# Sequence changes in a minibinder against a MADF domain-containing protein

The target was a MADF domain-containing protein from Acanthoscelides obtectus.

Target sequence: MEHLDVELFIDAIEKRPSLWDSSSGDYKNRQLKRDDWNEVCEIVIQKFGEKDEKERQEIGREVQLKWKSLRDAYVRTIRQSKGKKSGASAKAVKTYIYAKQLGF

Starting binder sequence: SEERYKLAKELMYEIDERIDYLEERFKDNKRARIQFRIARMFLRSWRNELSNEEDLSEEELEEKVDLFFEFAAGLFAVFEKFEEEEEQ

Structure prediction before any mutation:
Amino acid sequence: MEHLDVELFIDAIEKRPSLWDSSSGDYKNRQLKRDDWNEVCEIVIQKFGEKDEKERQEIGREVQLKWKSLRDAYVRTIRQSKGKKSGASAKAVKTYIYAKQLGF
Amino acid sequence: SEERYKLAKELMYEIDERIDYLEERFKDNKRARIQFRIARMFLRSWRNELSNEEDLSEEELEEKVDLFFEFAAGLFAVFEKFEEEEEQ
């Protein structure tokens, strides 16, 4: 999947909560997810609608894998940062939480 | 309880403001822009999860609040990482 505009891709996904928002009822709707993925492909893949069914299915799989890759990279960054001794900000968040809870 | 839930909602606003600041500060950094957009998407999802408190048992709410605090701690560590990179 060459020449994918990652920022356009993320924008298209963000506008379609079924693809990312686990708190939305749309997230559990399999048909809506399929339709939303097709819309994302129409936006980011040139002439997607002119491709045959086999090509569209393969591209759809690759597009979904790209999103999984971006999401997994983000999750790894969060996990690595949480596991590091980066105590100042993490400690500050916990201190803020405890101070507010205790009324300080 | 209600006190921890209120604190979580206040922290969501503070994270949102911090993301606004960092997006502007790192607007010329494509990797930072991508990271902060994804962070804002997940923050919005957390806000929606916790806005449905009346549909959750007390135990379910406590669990979600705990998970949110873990997410927030990791996110602030990510913010520090980008600020450290700028120093170099």

All structures and outcomes below were predicted by computation, and none was measured.

## p.Asn52Arg

Predicted binding was essentially unchanged by p.Asn52Arg, in helix 2 of the binder. The starting design could not be placed reliably on the target, and exchanging a neutral amide for a longer, positive side chain did not alter that. The starting design remained the incumbent, the best design so far.

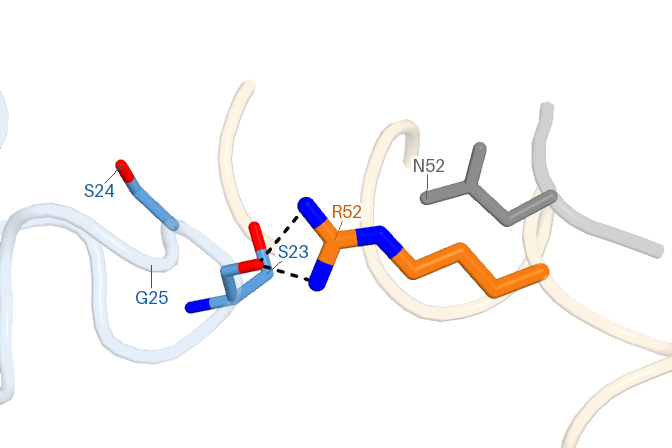
The site of p.Asn52Arg, with the old side chain in gray, the new one in orange and target Ser23, Ser24 and Gly25 in blue. In every panel, a dashed line is a polar contact in that particular model; some don't hold up in repeat predictions, and the text doesn't count them.

## p.Ile38Leu

The candidate carrying p.Ile38Leu, in helix 2, ranked higher and became the incumbent. The binder now took a defined position, with Leu38 against target Ile10, Trp67 and Tyr74. Leucine is as large as isoleucine but branches farther from the backbone and forms helices more readily, which may have suited this hydrophobic patch.

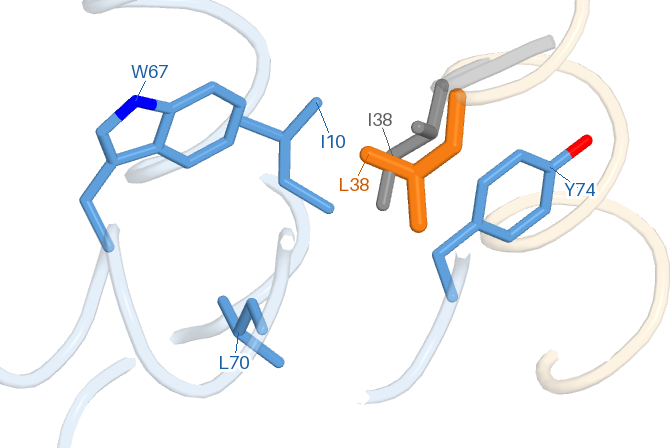
The p.Ile38Leu change with target Ile10, Trp67, Leu70 and Tyr74.

## p.Glu3Lys + p.Leu38Arg + p.Ala73Gly

Together, p.Glu3Lys + p.Leu38Arg + p.Ala73Gly were computed to be unfavorable, and the binder's placement became uncertain. In the incumbent, Glu3 in helix 1 had grazed target Gln101, Leu38 had occupied the hydrophobic patch, and Ala73 in helix 3 had rested on target Ala90. Putting a charge into that patch was a plausible cause, although the changes were not separated.

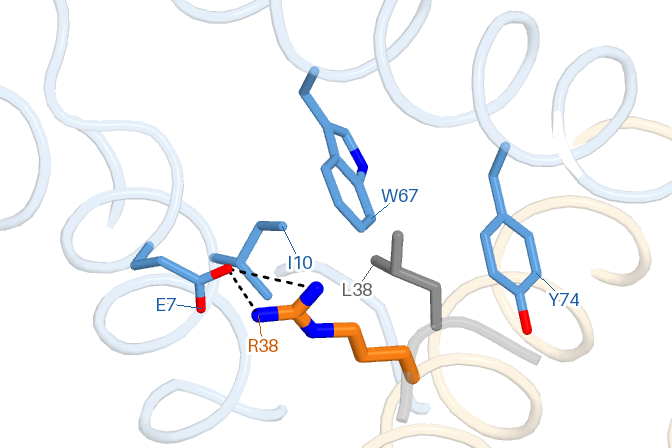
The p.Leu38Arg change with target Glu7, Ile10, Trp67 and Tyr74.

## p.Arg33Glu

With p.Arg33Glu, predicted binding was reduced. Binder Arg33, in helix 2, had formed a salt bridge with target Glu7, whereas the candidate had no dependable docked position. Reversing the charge probably turned an attraction into a repulsion, and Arg33 was retained.

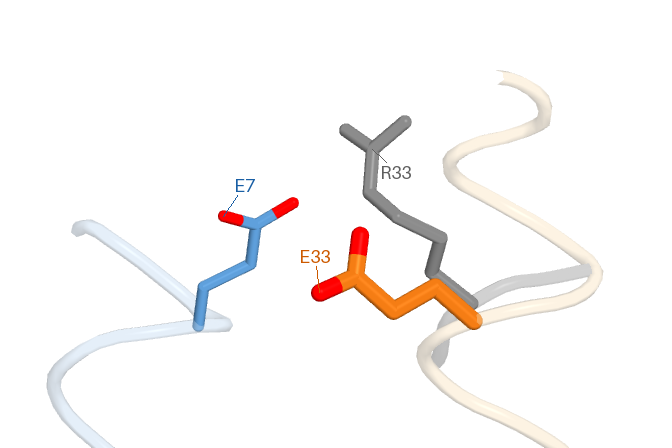
The p.Arg33Glu change with target Glu7.

## p.Glu84Ile

The helix 3 change p.Glu84Ile ranked about level with the incumbent and was not kept. Binder Glu84 had paired with target Lys85, while isoleucine made no lasting contact. This salt bridge, near the end of the binder, apparently contributed little.

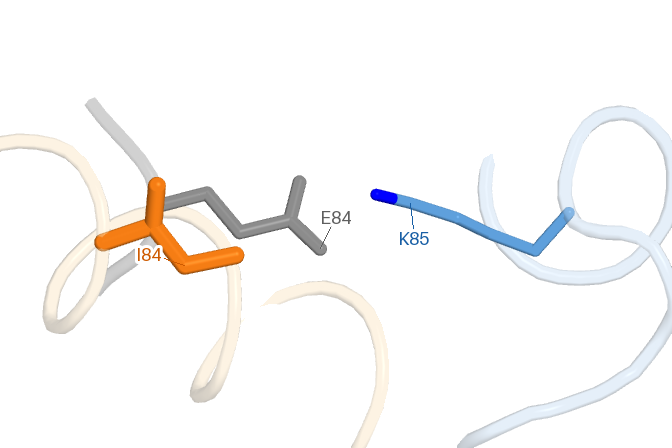
The p.Glu84Ile change with target Lys85.

## p.Glu14Gln + p.Arg44Ala + p.Ala72Val

The modelled interaction got weaker with p.Glu14Gln + p.Arg44Ala + p.Ala72Val, and no reliable arrangement emerged. Binder Arg44, in helix 2, had formed a salt bridge with target Glu14 and lain against target Trp20. Binder Glu14 and Ala72 had only brushed target Tyr96 and Val93, respectively. Shortening Arg44 removed the most substantial of these contacts and may explain the result, but the other changes could have contributed.

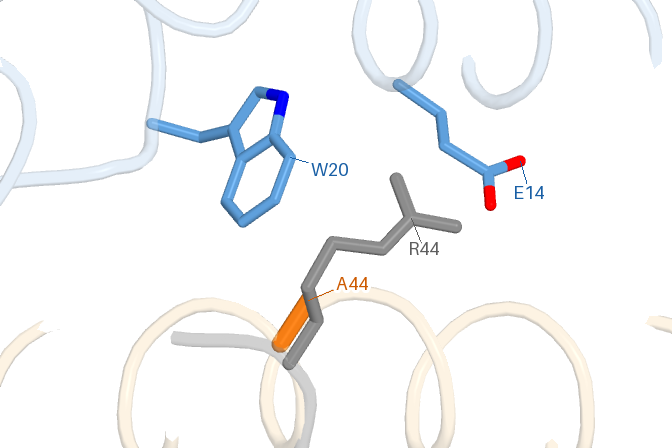
The p.Arg44Ala change, overlaid on the incumbent's pose, with target Glu14 and Trp20.

## p.Glu10Tyr + p.Ala39Tyr + p.Phe76Ser

The combination p.Glu10Tyr + p.Ala39Tyr + p.Phe76Ser, with a change in each helix, ranked lower. Binder Glu10 had made a salt bridge to target Lys100, the Ala39 backbone a hydrogen bond to target Tyr74, and Phe76 a nonpolar contact with target Val93. The candidate could not be docked with confidence. Loss of a charge, crowding at position 39 and loss of hydrophobic surface were all possible reasons.

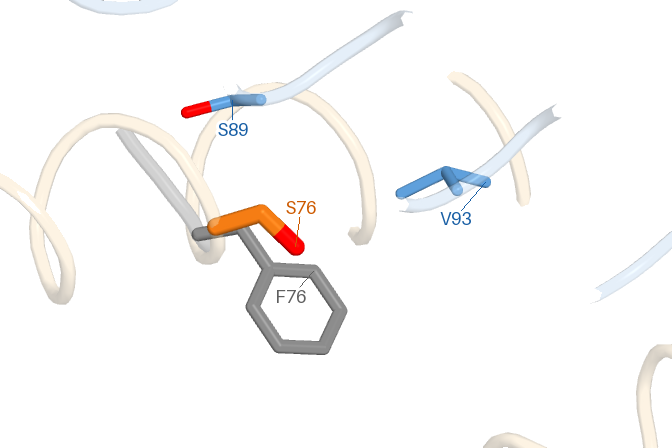
The p.Phe76Ser change, overlaid on the incumbent's pose, with target Ser89 and Val93.

## p.Ala39Gly + p.Asp55Lys + p.Phe71Asn

Predicted binding was improved by p.Ala39Gly + p.Asp55Lys + p.Phe71Asn, and all three were carried forward. In helix 3, binder Phe71 had scarcely reached target Ile78, whereas Asn71 lay against target Tyr74 and hydrogen-bonded to it. Gly39 met that tyrosine only lightly, without the earlier backbone hydrogen bond, and binder position 55 had no persistent contact before or after.

The binder also shifted. Its Leu7 moved from target Lys100 and Gln101 to Lys94, which binder Leu11 also reached, and its Ile15 replaced Phe69 against target Ile97. Smaller residues at 39 and 71 may have let it settle around target Tyr74, though no change was tested alone.

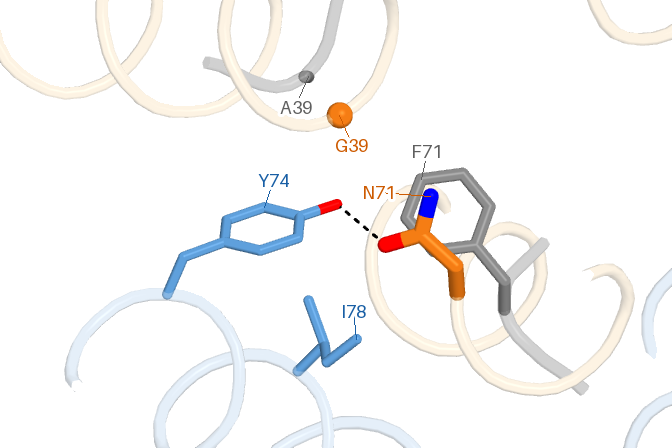
The p.Phe71Asn and p.Ala39Gly changes with target Tyr74 and Ile78.

## p.Arg37Lys + p.Leu75Met + p.Ala77Glu

The candidate with p.Arg37Lys + p.Leu75Met + p.Ala77Glu ranked far higher and became the incumbent. In helix 2, Lys37 kept the arginine's contact with target Ile10 and its salt bridge to Asp11, but gave up target Glu14. In helix 3, Met75 packed against target Ile78, where leucine had only skimmed Tyr74 and Ile78. Glu77 rested on target Ser81, as alanine had.

Elsewhere, binder Leu7, Arg33 and Met41 gained packing with target Tyr98, Glu7 and Ile13, respectively, while helix 1 lost some contacts with target Lys94 and Ile97. A closer fit of helices 2 and 3 was a possible explanation, but the gain belonged to the set as a whole.

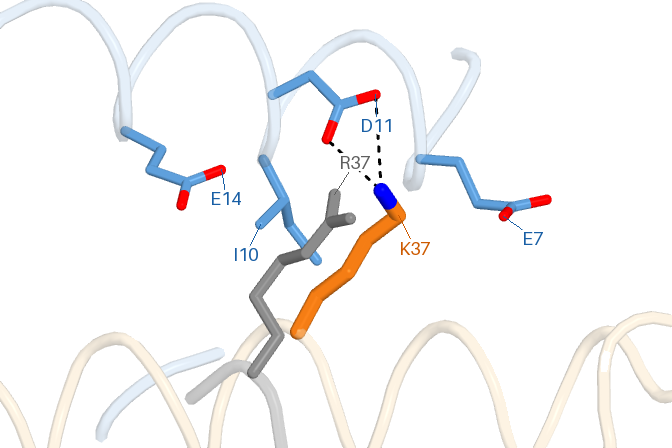
The p.Arg37Lys change with target Glu7, Ile10, Asp11 and Glu14.

## p.Asn52Arg

On this incumbent, p.Asn52Arg again left predicted binding about the same and was not adopted. Arg52 lay against target Ser23, which asparagine had only just reached, while binder Met75 lost its contact with target Ile78. The added reach brought no evident net benefit.

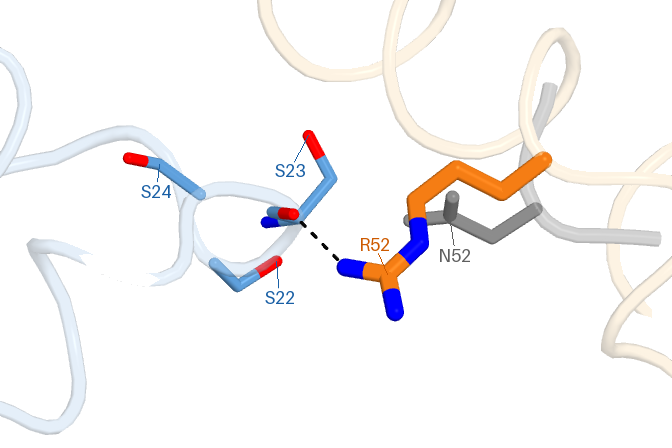
The p.Asn52Arg change with target Ser22, Ser23 and Ser24.

## p.Lys30Glu

The helix 2 change p.Lys30Glu was computed to be roughly neutral, so the incumbent stood. Lys30 had made marginal contact with target Glu7, and Glu30 put a like charge near it. Binder Glu14 gained contact with target Tyr96, and binder Leu7 lost target Tyr98. Charge reversal was probably tolerated better here than at position 33 because no salt bridge was broken.

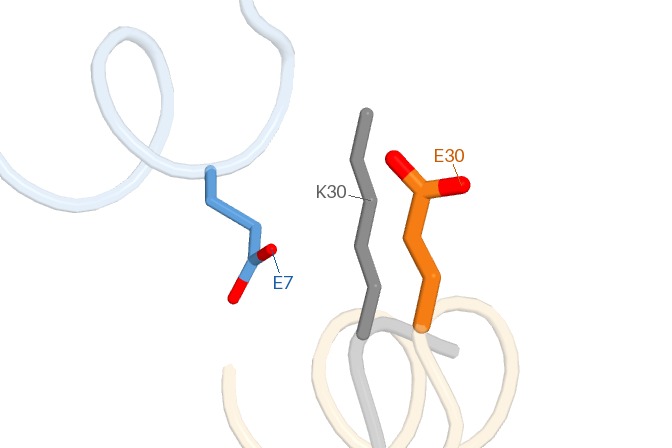
The p.Lys30Glu change with target Glu7.

## p.Leu11Ser + p.Arg44Glu + p.Phe76Leu

The ranking hardly moved with p.Leu11Ser + p.Arg44Glu + p.Phe76Leu, and the set was not kept. Binder Leu11 had packed against target Ile97, whereas serine only grazed Val93 and Ile97. Glu44 lost the salt bridge to target Glu14 but stayed against Trp20. Leu76 engaged target Val93 and Tyr96, where the incumbent's Phe76 had no stable contact.

Among other adjustments, binder Arg18 reached target Tyr96 and binder Met75 left target Ile78. Gains may have offset losses, and the salt bridge at position 44 appeared dispensable in this setting.

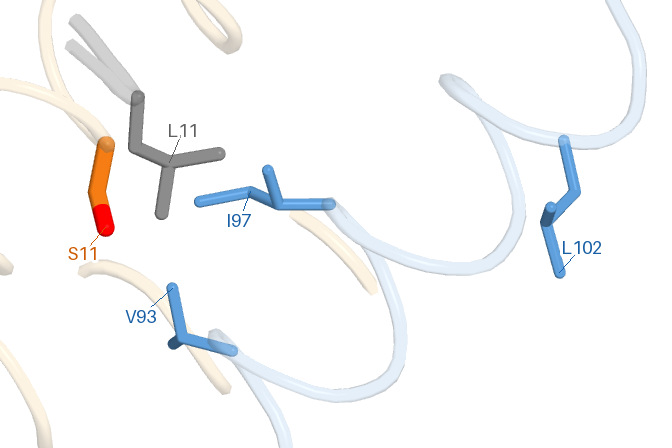
The p.Leu11Ser change with target Val93, Ile97 and Leu102.

## p.Arg18Met + p.Leu38Phe + p.Ala73Gly

The modelled interaction got much weaker with p.Arg18Met + p.Leu38Phe + p.Ala73Gly, and the binder no longer had a defined position. In the incumbent, Leu38 had sat against target Ile10, Trp67 and Tyr74, Ala73 had brushed target Val93, and Arg18 had lacked a regular partner. Phenylalanine may have crowded the patch and glycine may have loosened helix 3, but an effect of position 18 could not be excluded.

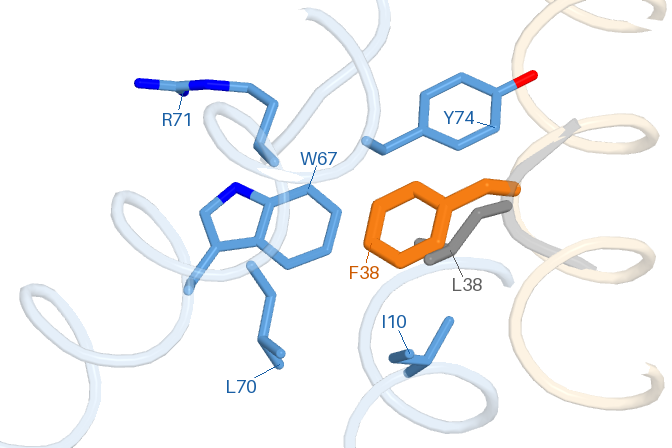
The p.Leu38Phe change with target Ile10, Trp67, Leu70, Arg71 and Tyr74.

## p.Asn71Trp + p.Ala72Tyr + p.Phe76Trp

The helix 3 set p.Asn71Trp + p.Ala72Tyr + p.Phe76Trp ranked far worse. In the incumbent, Asn71 had rested on target Ile78; Trp71 instead hydrogen-bonded to target Tyr74. Binder positions 72 and 76 made no consistent contact before or after. Other contacts were redistributed, with binder Met75 gaining target Tyr74 and binder Ile34 losing target Glu7. The contacts did not explain so large a drop, although the bulky rings may have strained the binder's own packing.

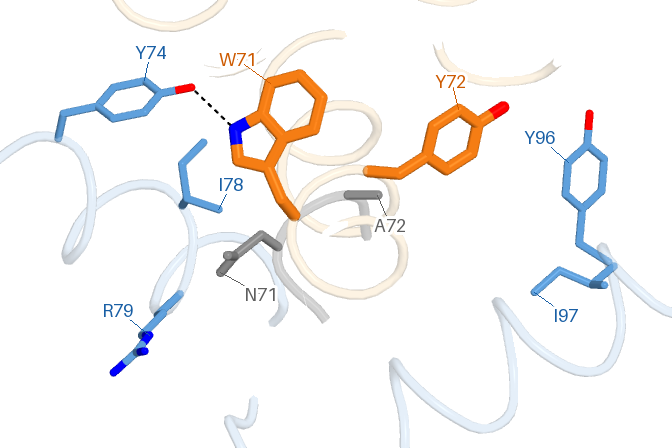
The p.Asn71Trp and p.Ala72Tyr changes with target Tyr74, Ile78, Arg79, Tyr96 and Ile97.

## p.Arg18Phe

On its own, p.Arg18Phe greatly reduced predicted binding. Binder Arg18, in helix 1, had no sustained target contact, yet the candidate could not be placed reliably, so direct contacts offered no explanation. Both candidates with a hydrophobic residue here fared much worse, suggesting that arginine supported the binder's fold or orientation.

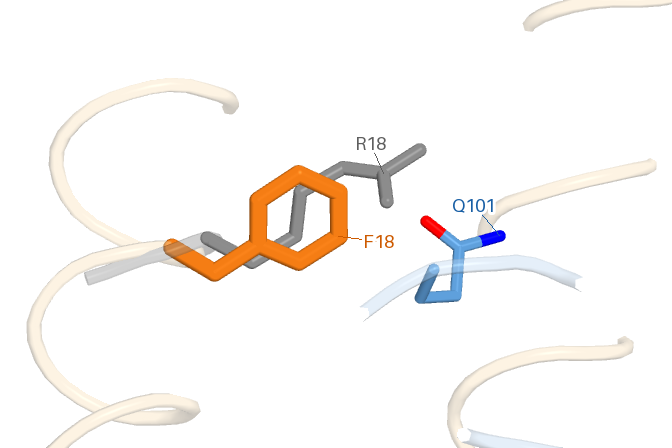
The p.Arg18Phe change, overlaid on the incumbent's pose, with target Gln101.

## p.Met41Ile

The helix 2 change p.Met41Ile was computed to be favorable and was carried forward. Ile41 kept methionine's contacts with target Glu14, Trp20 and Trp67 but no longer reached Ile13. Binder Leu7 exchanged target Tyr98 for Lys100, binder Glu10 formed a salt bridge with that lysine, and binder Phe76 regained target Val93. The shorter, less flexible side chain may have seated the binder better across the interface.

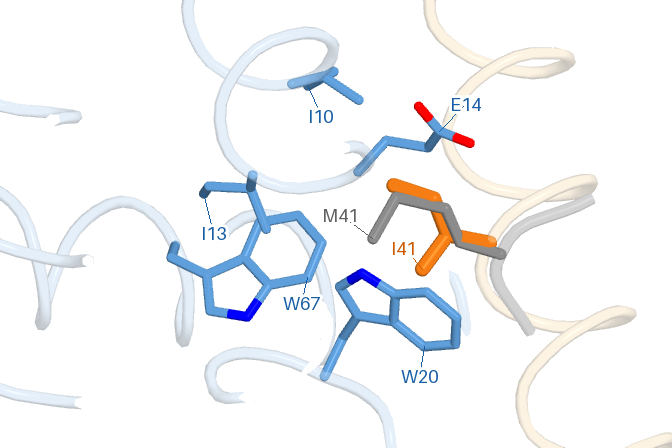
The p.Met41Ile change with target Ile10, Ile13, Glu14, Trp20 and Trp67.

## p.Leu38Phe + p.Ala72Ile + p.Glu80Leu

The candidate with p.Leu38Phe + p.Ala72Ile + p.Glu80Leu ranked far lower and was discarded. Phe38 kept leucine's partners and added target Leu70 and Arg71. Ile72 reached target Val93, where alanine had no stable contact, and Leu80 lay on target Tyr96 in place of glutamate's hydrogen bond to target Ser89.

The binder shifted, its Leu7 moving from target Lys100 and Gln101 to Ala90 and Lys94. Its Glu10 lost the salt bridge to target Lys100, while its Arg40 gained one to target Glu14. The larger side chains at 38 and 72 may have won local contacts at the expense of the overall fit.

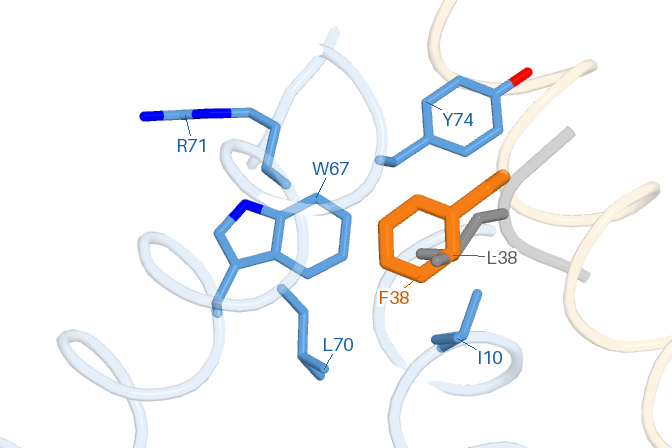
The p.Leu38Phe change with target Ile10, Trp67, Leu70, Arg71 and Tyr74.

## The resulting design

The best design carried p.Arg37Lys + p.Ile38Leu + p.Ala39Gly + p.Met41Ile + p.Asp55Lys + p.Phe71Asn + p.Leu75Met + p.Ala77Glu. It ranked far higher than the start, and its interface was predicted with confidence.

Final binder sequence: SEERYKLAKELMYEIDERIDYLEERFKDNKRARIQFKLGRIFLRSWRNELSNEEKLSEEELEEKVDLFFENAAGMFEVFEKFEEEEEQ

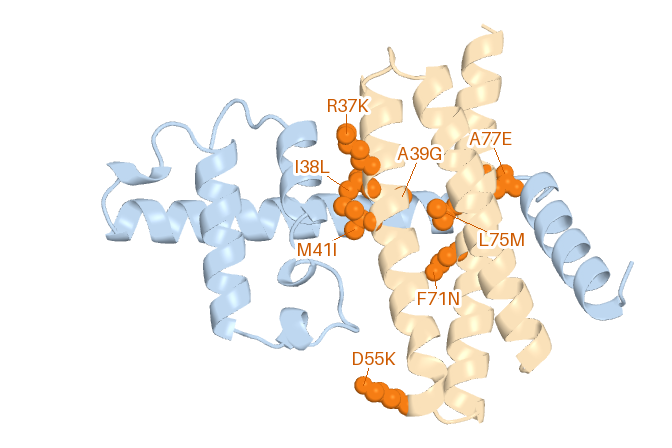
The whole final complex, with the target in pale blue, the binder in pale orange and side chains that differ from the start as orange spheres.

## What the predictions favored

The predictions favored medium-sized aliphatic side chains at the center of binder helix 2: Leu38 against target Ile10, Trp67 and Tyr74, and Ile41 against target Trp20 and Trp67. Each was supported by a single change. Around them, binder Arg33, Lys37 and Arg44 paired with target Glu7, Asp11 and Glu14, respectively, and the case for a positive charge was clearest at position 33.

Near target Tyr74 and Ile78, the preferred binder had a small Gly39, a polar Asn71 and a flexible Met75, although each arrived with other changes. In helix 1, nonpolar Leu7 and Leu11 covered the target's Tyr96 to Gln101 region, and acidic Glu10 paired with target Lys100.

The predictions disfavored glutamate at binder position 33 and phenylalanine at 18. They also disfavored combinations that put arginine or phenylalanine at 38, glycine at 73, or several large aromatic residues in helix 3. Side chains that fitted the surface appeared to matter more than side chains that simply touched more of it.